Q: The target is a STAS-like domain-containing protein from Alphaproteobacteria: MVITVLDHVPHCYTPQDGTVILALLRPAFARGQRITLSFSGVSDVPSSFINASLVPFVQAYGADWVKAHLVLTGVTRQVADMVRRCFANAERILEAA

The starting design is a nanobody: QVQLVESGGGLVQAGGSLRLSCAASGFTISSYNMWWYRQAPGKEREWVAAIDPFWGDSWYADSVKGRFTISRDNAKNTVYLQMNSLKPEDTAVYYCNVVVAIDPREEYDYWGQGTQVTVSA

The two are predicted to dock like this:
Amino acid sequence: MVITVLDHVPHCYTPQDGTVILALLRPAFARGQRITLSFSGVSDVPSSFINASLVPFVQAYGADWVKAHLVLTGVTRQVADMVRRCFANAERILEAA
Amino acid sequence: QVQLVESGGGLVQAGGSLRLSCAASGFTISSYNMWWYRQAPGKEREWVAAIDPFWGDSWYADSVKGRFTISRDNAKNTVYLQMNSLKPEDTAVYYCNVVVAIDPREEYDYWGQGTQVTVSA
């Protein structure tokens, strides 16, 4: 299924924006479904948005599972780099715990 | 038109190895996420392995990690699943899968016909 971020939030600035996206993804991931998440029209995102929208699933399912079930499209270089950075940090924290 | 054709399945004894192939046409595999799934009789289809250009690597279900390897040959437009140390629990029909996303709102999900893998005790 495809979820287009800007269909559900006006922008990707805050953790609150991120929790809207988290809530859309949660039921599908709970069923083991793959999701295509489109960042079309989004130039950049802060880490707080990614940490609120995606990182909780890394903690719940592990990074490998999330990477295999989440297809990212319409990403700029900044968005792609922010996602990779936030996942890498979440993975590091899980390894230390 | 997008097509995926799996081959390489068969009957093998426990502890043996098989290499599955997925020949793709209608798209270039290097730019797309590709998956292997399997379905045992009476069970739901389950994810086995993925290869993802965004992360630049491959991922495996816990049940096959360390035994199975997904790879691709871009020149042959083919994805492989090397299956080692096979167990009877690996008996299933194995499917190759690609998602072709048309940003921002469309995607098309393509599946091969499947190839049977049977692992005898």

How does it sit on the target?

A: Numbered sequentially along each chain, the binder's CDR2 sets Phe54 and Trp55 against the target helix carrying Val83 and Arg84. CDR3 reaches across the target's strands to its N-terminus. Binder Trp35, Tyr37, Asn97 and Asp109 surround target Arg34, while binder Lys65 forms a salt bridge with target Asp64. All structures and changes in binding here are computed, not measured.

Q: The first variant changes binder valine 99 to leucine and alanine 101 to isoleucine. What happens?

A: Val99 only grazes target Arg34 and Thr36, as Ala101 does target Thr36 and Thr73. The modelled interface improves, and both substitutions are kept. Leu99 rests on target Val71, and Ile101 on target Thr36 and Thr73. The larger side chains probably fill spare room, though neither can be credited alone.

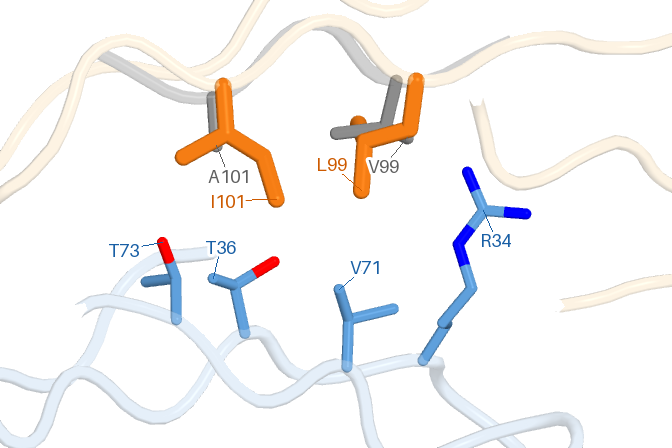
Valine 99 to leucine and alanine 101 to isoleucine, with old side chains gray, new ones orange, and target Arg34, Thr36, Val71 and Thr73 blue. These views use one predicted model apiece and draw its polar contacts as dashes; the text counts only contacts that most of the models share.

Q: What about phenylalanine 54 to serine with arginine 105 to lysine?

A: Phe54 nestles among target Leu72, Ala80, Val83 and Arg84, and Arg105 forms a salt bridge with target Asp7. Predicted affinity decreases relative to the best design so far. Lys105 preserves the bridge, but Ser54 retains only a backbone hydrogen bond to target Arg84, so lost packing is the likelier cause.

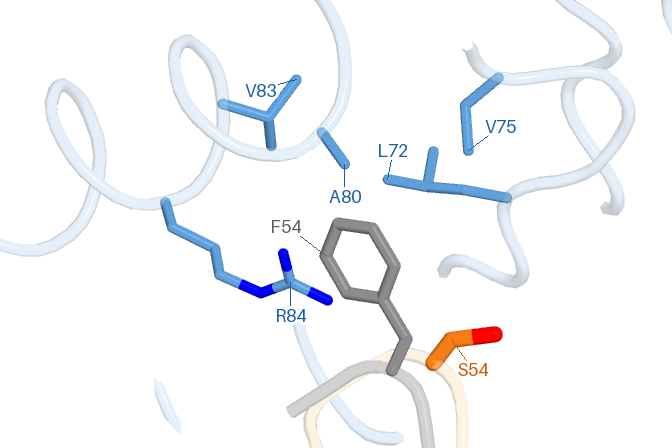
Phenylalanine 54 to serine, beside target Leu72, Ala80, Val83 and Arg84.

Q: And proline 104 to threonine?

A: The proline's backbone hydrogen-bonds to target Thr4. The substitution is predicted to be neutral and is not kept. Thr104 bonds through its backbone to target Ser38 and touches target Gly74, while binder Asp103 loses its bond to that serine. The exchanges may cancel out.

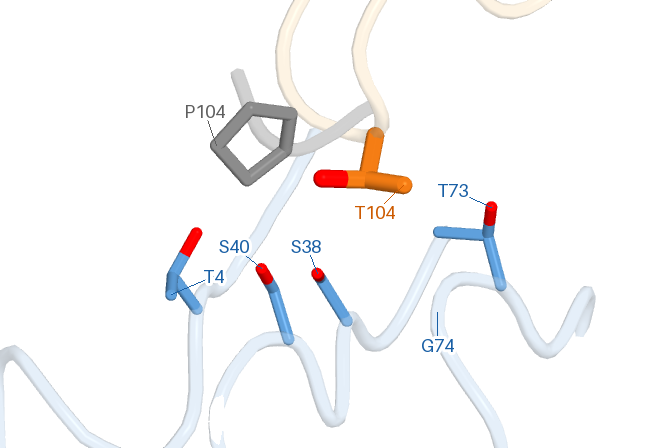
Proline 104 to threonine, near target Thr4, Ser38 and Gly74.

Q: How does phenylalanine 54 to valine fare?

A: It removes the ring lying between target Leu72 and the helix. The predicted effect is strongly negative. Val54 keeps the backbone bond but none of the packing, suggesting that it is too short for this hydrophobic patch.

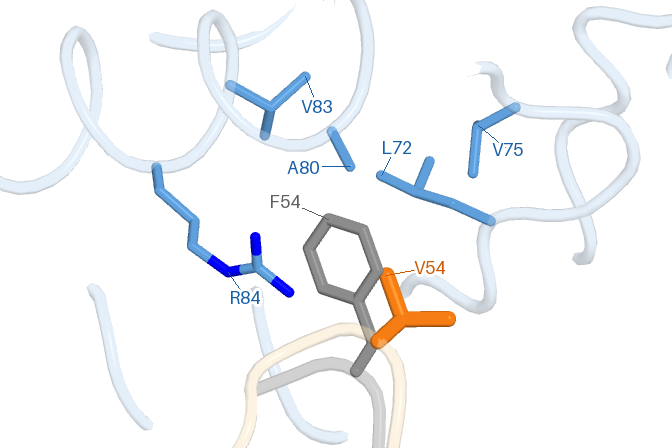
Phenylalanine 54 to valine, with target Leu72, Ala80, Val83 and Arg84.

Q: What of phenylalanine 54 to tyrosine with isoleucine 101 to alanine?

A: Phe54 occupies that patch, and Ile101 covers target Thr36 and Thr73. The pair is predicted to be severely damaging. No reliable pose emerges, so contacts cannot explain the result or divide the blame.

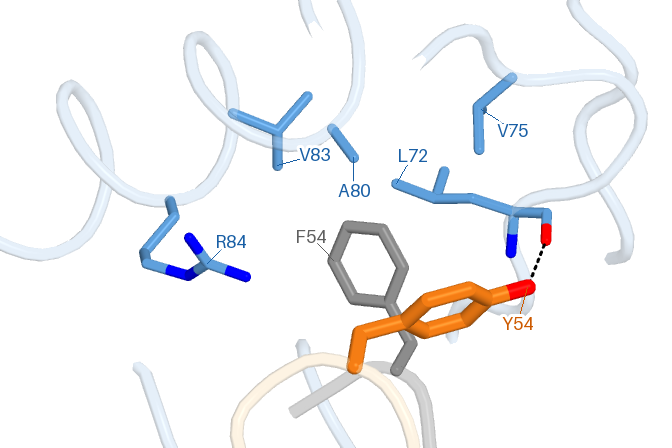
Phenylalanine 54 to tyrosine, with target Leu72, Ala80, Val83 and Arg84.

Q: Next comes arginine 105 to isoleucine with glutamate 107 to tyrosine. What follows?

A: Arg105 pairs with target Asp7, while Glu107 hydrogen-bonds to target Thr36 and the Met1 backbone. The modelled interface deteriorates. Ile105 finds no lasting partner, and Tyr107 lies against target Val2 and Thr36 without those bonds. Packing apparently fails to replace the polar links.

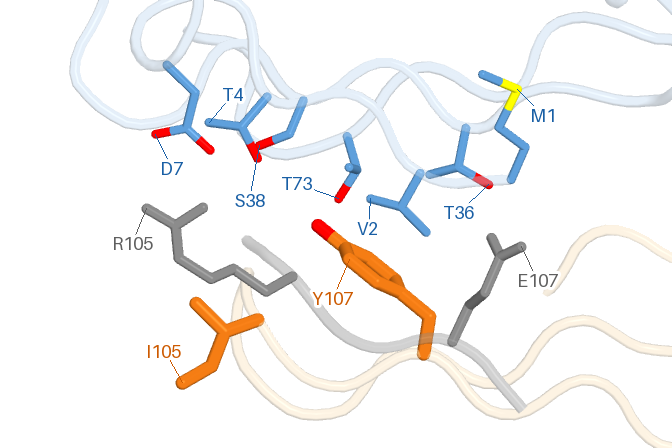
Arginine 105 to isoleucine and glutamate 107 to tyrosine, near target Met1, Val2, Asp7 and Thr36.

Q: And aspartate 52 to serine with arginine 105 to tyrosine?

A: Asp52 just brushes target Lys67, and Arg105 has its salt bridge. Predicted affinity increases, making this the best design so far. Ser52 makes no persistent contact, but Tyr105 lies against target Thr4 and Asp7 and hydrogen-bonds to the latter. Binder Trp55 and Asp103 also gain hydrogen bonds. Tyrosine may help by combining packing with polarity, though the serine could contribute too.

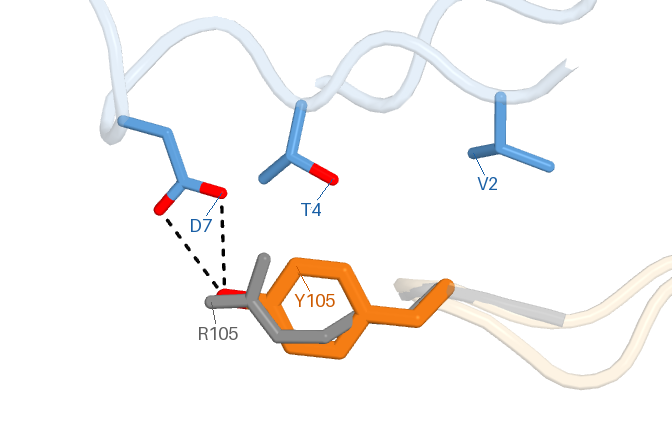
Arginine 105 to tyrosine, beside target Val2, Thr4 and Asp7.

Q: What does tyrosine 105 to asparagine do?

A: It replaces the ring on target Thr4 and Asp7, and is predicted to be deleterious. Asn105 hydrogen-bonds to target Thr4 and Ser38, while binder Asp103 loses its bonds to target Ser38 and Ser40. The shorter side chain may compete with its neighbour as well as giving up packing.

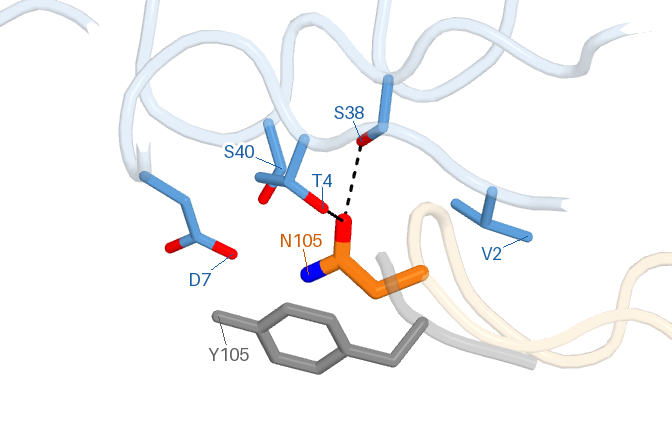
Tyrosine 105 to asparagine, among target Thr4, Asp7, Ser38 and Ser40.

Q: How about phenylalanine 54 to glutamine?

A: Phe54 spans target Leu72 and the helix. The predicted effect is negative. Gln54 touches target Leu72 and bonds to its backbone, but no longer packs against the helix. A polar amide seems a poor match for this patch.

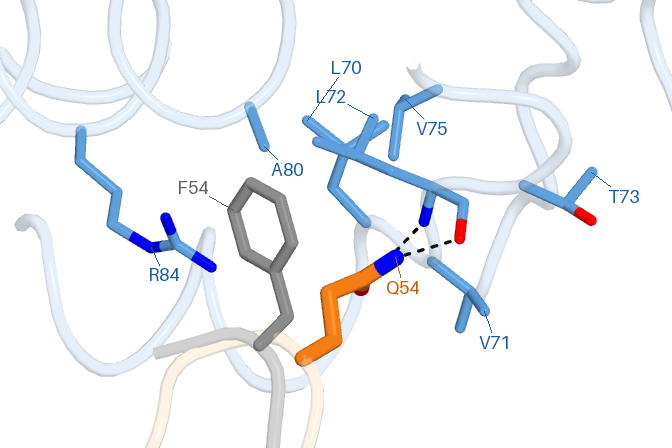
Phenylalanine 54 to glutamine, near target Leu72, Ala80 and Arg84.

Q: And tryptophan 55 to leucine?

A: Trp55 leans on target Lys67, Val83, Arg84 and Phe87, and hydrogen-bonds to that lysine's backbone. Predicted affinity decreases. Leu55 holds no stable contact, and binder Phe54 loses touch with target Val83. Leucine presumably lacks the reach needed, and it has no side-chain hydrogen-bond donor.

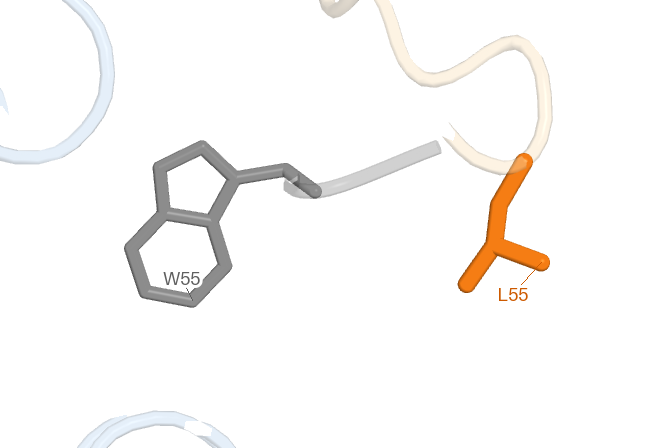
Tryptophan 55 to leucine, with the old binder overlaid on the new pose and no target residue near enough to draw.

Q: What comes of phenylalanine 54 to tryptophan with leucine 99 to isoleucine?

A: Phe54 sits in its hydrophobic patch, and Leu99 on target Val71. The modelled interface deteriorates. Trp54 keeps the same partners, but binder Trp55 loses its hydrogen bond, and Ile99 shifts to target Arg34. Either crowding by the larger ring or that shift could be responsible.

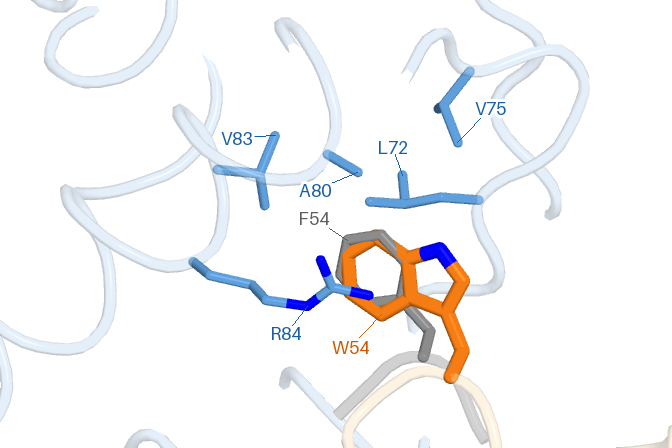
Phenylalanine 54 to tryptophan, beside target Leu72, Ala80, Val83 and Arg84.

Q: And tyrosine 105 to proline with aspartate 109 to tyrosine?

A: Tyr105 engages target Thr4 and Asp7, and Asp109 forms a salt bridge with target Arg34. Predicted affinity decreases sharply. Pro105 touches target Val2, while Tyr109 rests on target Arg34 and bonds to the target's Met1 backbone. Losing the bridge, the contacts of Tyr105 and hydrogen bonds from binder Asp103 probably outweighs these gains.

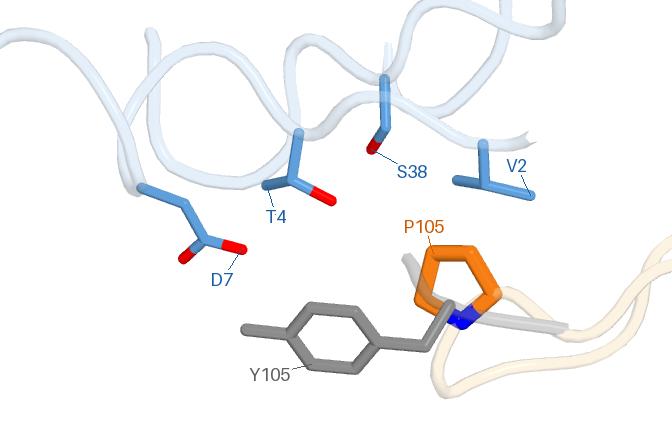
Tyrosine 105 to proline, near target Val2, Thr4, Asp7 and Ser38.

Q: What about aspartate 103 to asparagine with tyrosine 105 to leucine?

A: Asp103 hydrogen-bonds to target Ser38, Ser40, Thr73 and the Gly74 backbone, and Tyr105 to target Asp7. This variant is predicted to be highly deleterious. Asn103 has no steady partner, and Leu105 merely skims target Thr4. That cluster of donors may need a carboxylate, although this pair does not isolate its role.

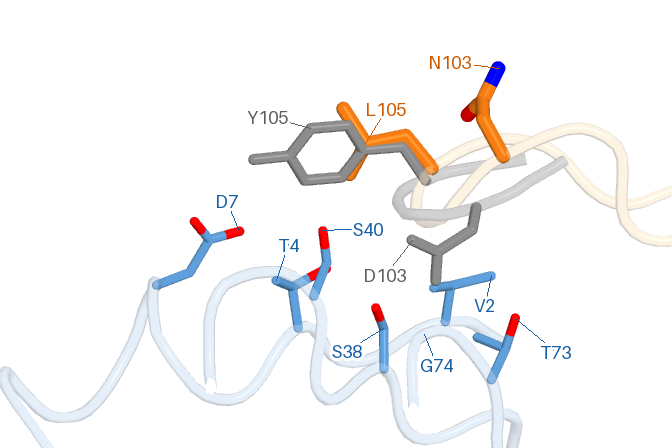
Aspartate 103 to asparagine and tyrosine 105 to leucine, with target Thr4, Asp7, Ser38, Ser40 and Thr73.

Q: How does tryptophan 59 to asparagine fare?

A: Trp59 lies against target Asp64 and Lys67. The substitution is predicted to be beneficial and is carried forward. Asn59 keeps both contacts and adds a hydrogen bond to target Asp64, as does the backbone of binder Tyr60. A small polar residue probably lets this stretch settle closer to the carboxylate.

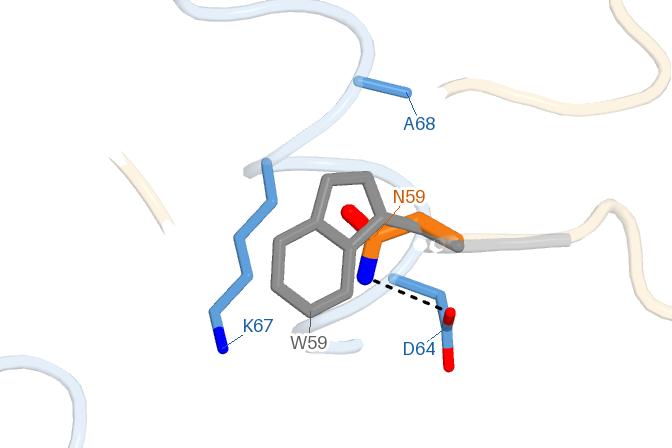
Tryptophan 59 to asparagine, beside target Asp64, Lys67 and Ala68.

Q: And asparagine 59 to tryptophan with glutamate 107 to aspartate?

A: Asn59 bonds to target Asp64, and Glu107 to target Met1 and Thr36. The modelled interface deteriorates greatly. Trp59 still packs, but binder positions 59 and 60 lose their hydrogen bonds. Asp107 keeps the glutamate's contacts, which points toward the tryptophan, though binder Asp103 also loses its bond to target Ser40.

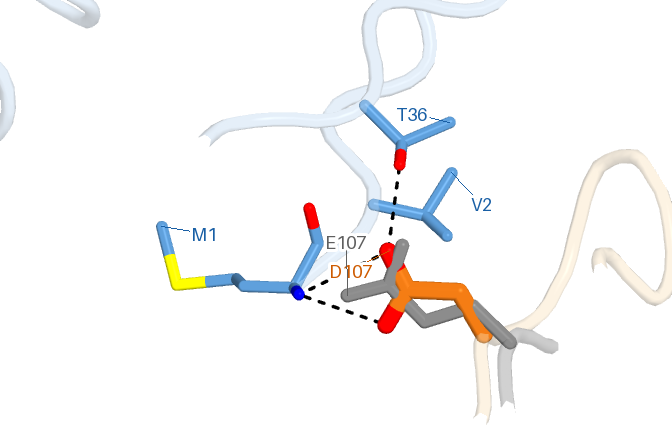
Glutamate 107 to aspartate, near target Met1, Val2 and Thr36.

Q: What of phenylalanine 54 to isoleucine with serine 58 to asparagine?

A: Phe54 contacts target Leu72 and the helix, while Ser58 scarcely reaches target Asp64. The pair is predicted to be tolerated, with no clear gain, and is not kept. Asn58 remains peripheral. Ile54 keeps the backbone bond but packs only against target Leu72, which binder Trp55 now also touches. Isoleucine may supply enough hydrophobic bulk, but the contacts do not fully explain its difference from valine.

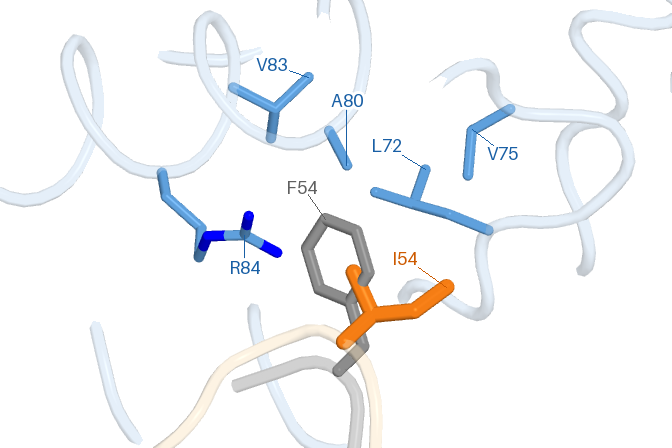
Phenylalanine 54 to isoleucine, with target Leu72, Ala80, Val83 and Arg84.

Q: And serine 58 to threonine with asparagine 59 to tryptophan?

A: Ser58 grazes target Asp64, to which Asn59 hydrogen-bonds. The predicted effect is strongly negative. Thr58 has no lasting contact, and Trp59 packs as before, while the bonds from binder positions 59 and 60 vanish again. That repeated loss suggests they matter, though threonine may add to the cost.

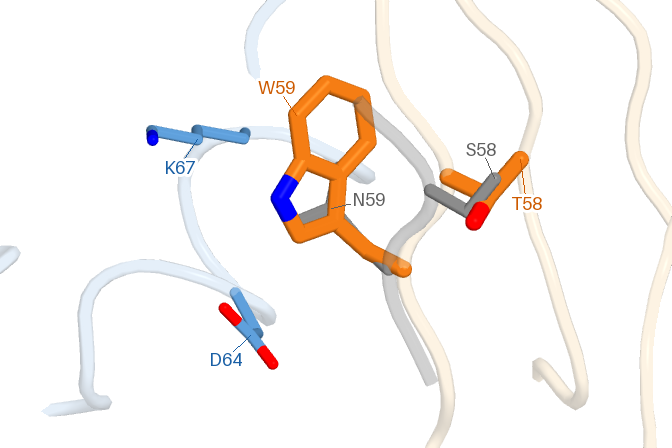
Serine 58 to threonine and asparagine 59 to tryptophan, beside target Asp64 and Lys67.

Q: Which design is best overall?

A: The predictions favor this one: QVQLVESGGGLVQAGGSLRLSCAASGFTISSYNMWWYRQAPGKEREWVAAISPFWGDSNYADSVKGRFTISRDNAKNTVYLQMNSLKPEDTAVYYCNVLVIIDPYEEYDYWGQGTQVTVSA

It combines aspartate 52 to serine, tryptophan 59 to asparagine, valine 99 to leucine, alanine 101 to isoleucine and arginine 105 to tyrosine. Predicted affinity increases greatly over the start, and the interface is modelled with confidence.

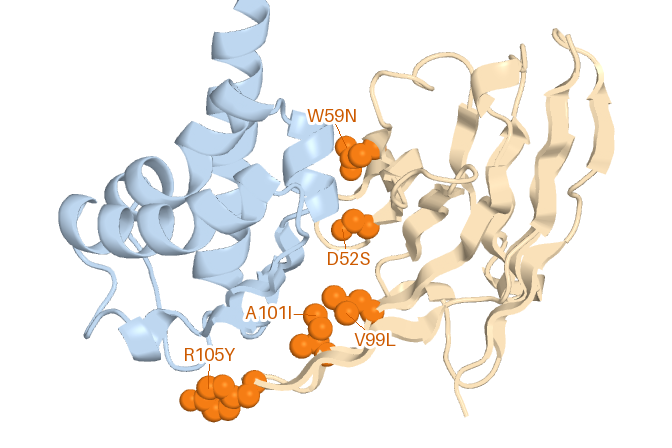
The whole final complex, with the target pale blue, the binder pale orange and side chains that differ from the start as orange spheres.

Q: What does this target want from a binder?

A: The predictions favor Phe54 and Trp55 against the target's hydrophobic patch, and a small hydrogen-bonding residue, Asn59, facing target Asp64. In CDR3 they favor hydrophobic Leu99 and Ile101 over the strands, and Tyr105 to both pack and bond at target Asp7. They also favor keeping the binder's acidic residues, though only paired substitutions test these: Asp103 at the target's hydroxyl cluster, Glu107 at its N-terminus and Asp109 at its Arg34. They disfavor small or polar residues at binder position 54, where isoleucine appears tolerable, as well as leucine at 55, tryptophan at 59, and changes that strip several hydrogen bonds from Asp103.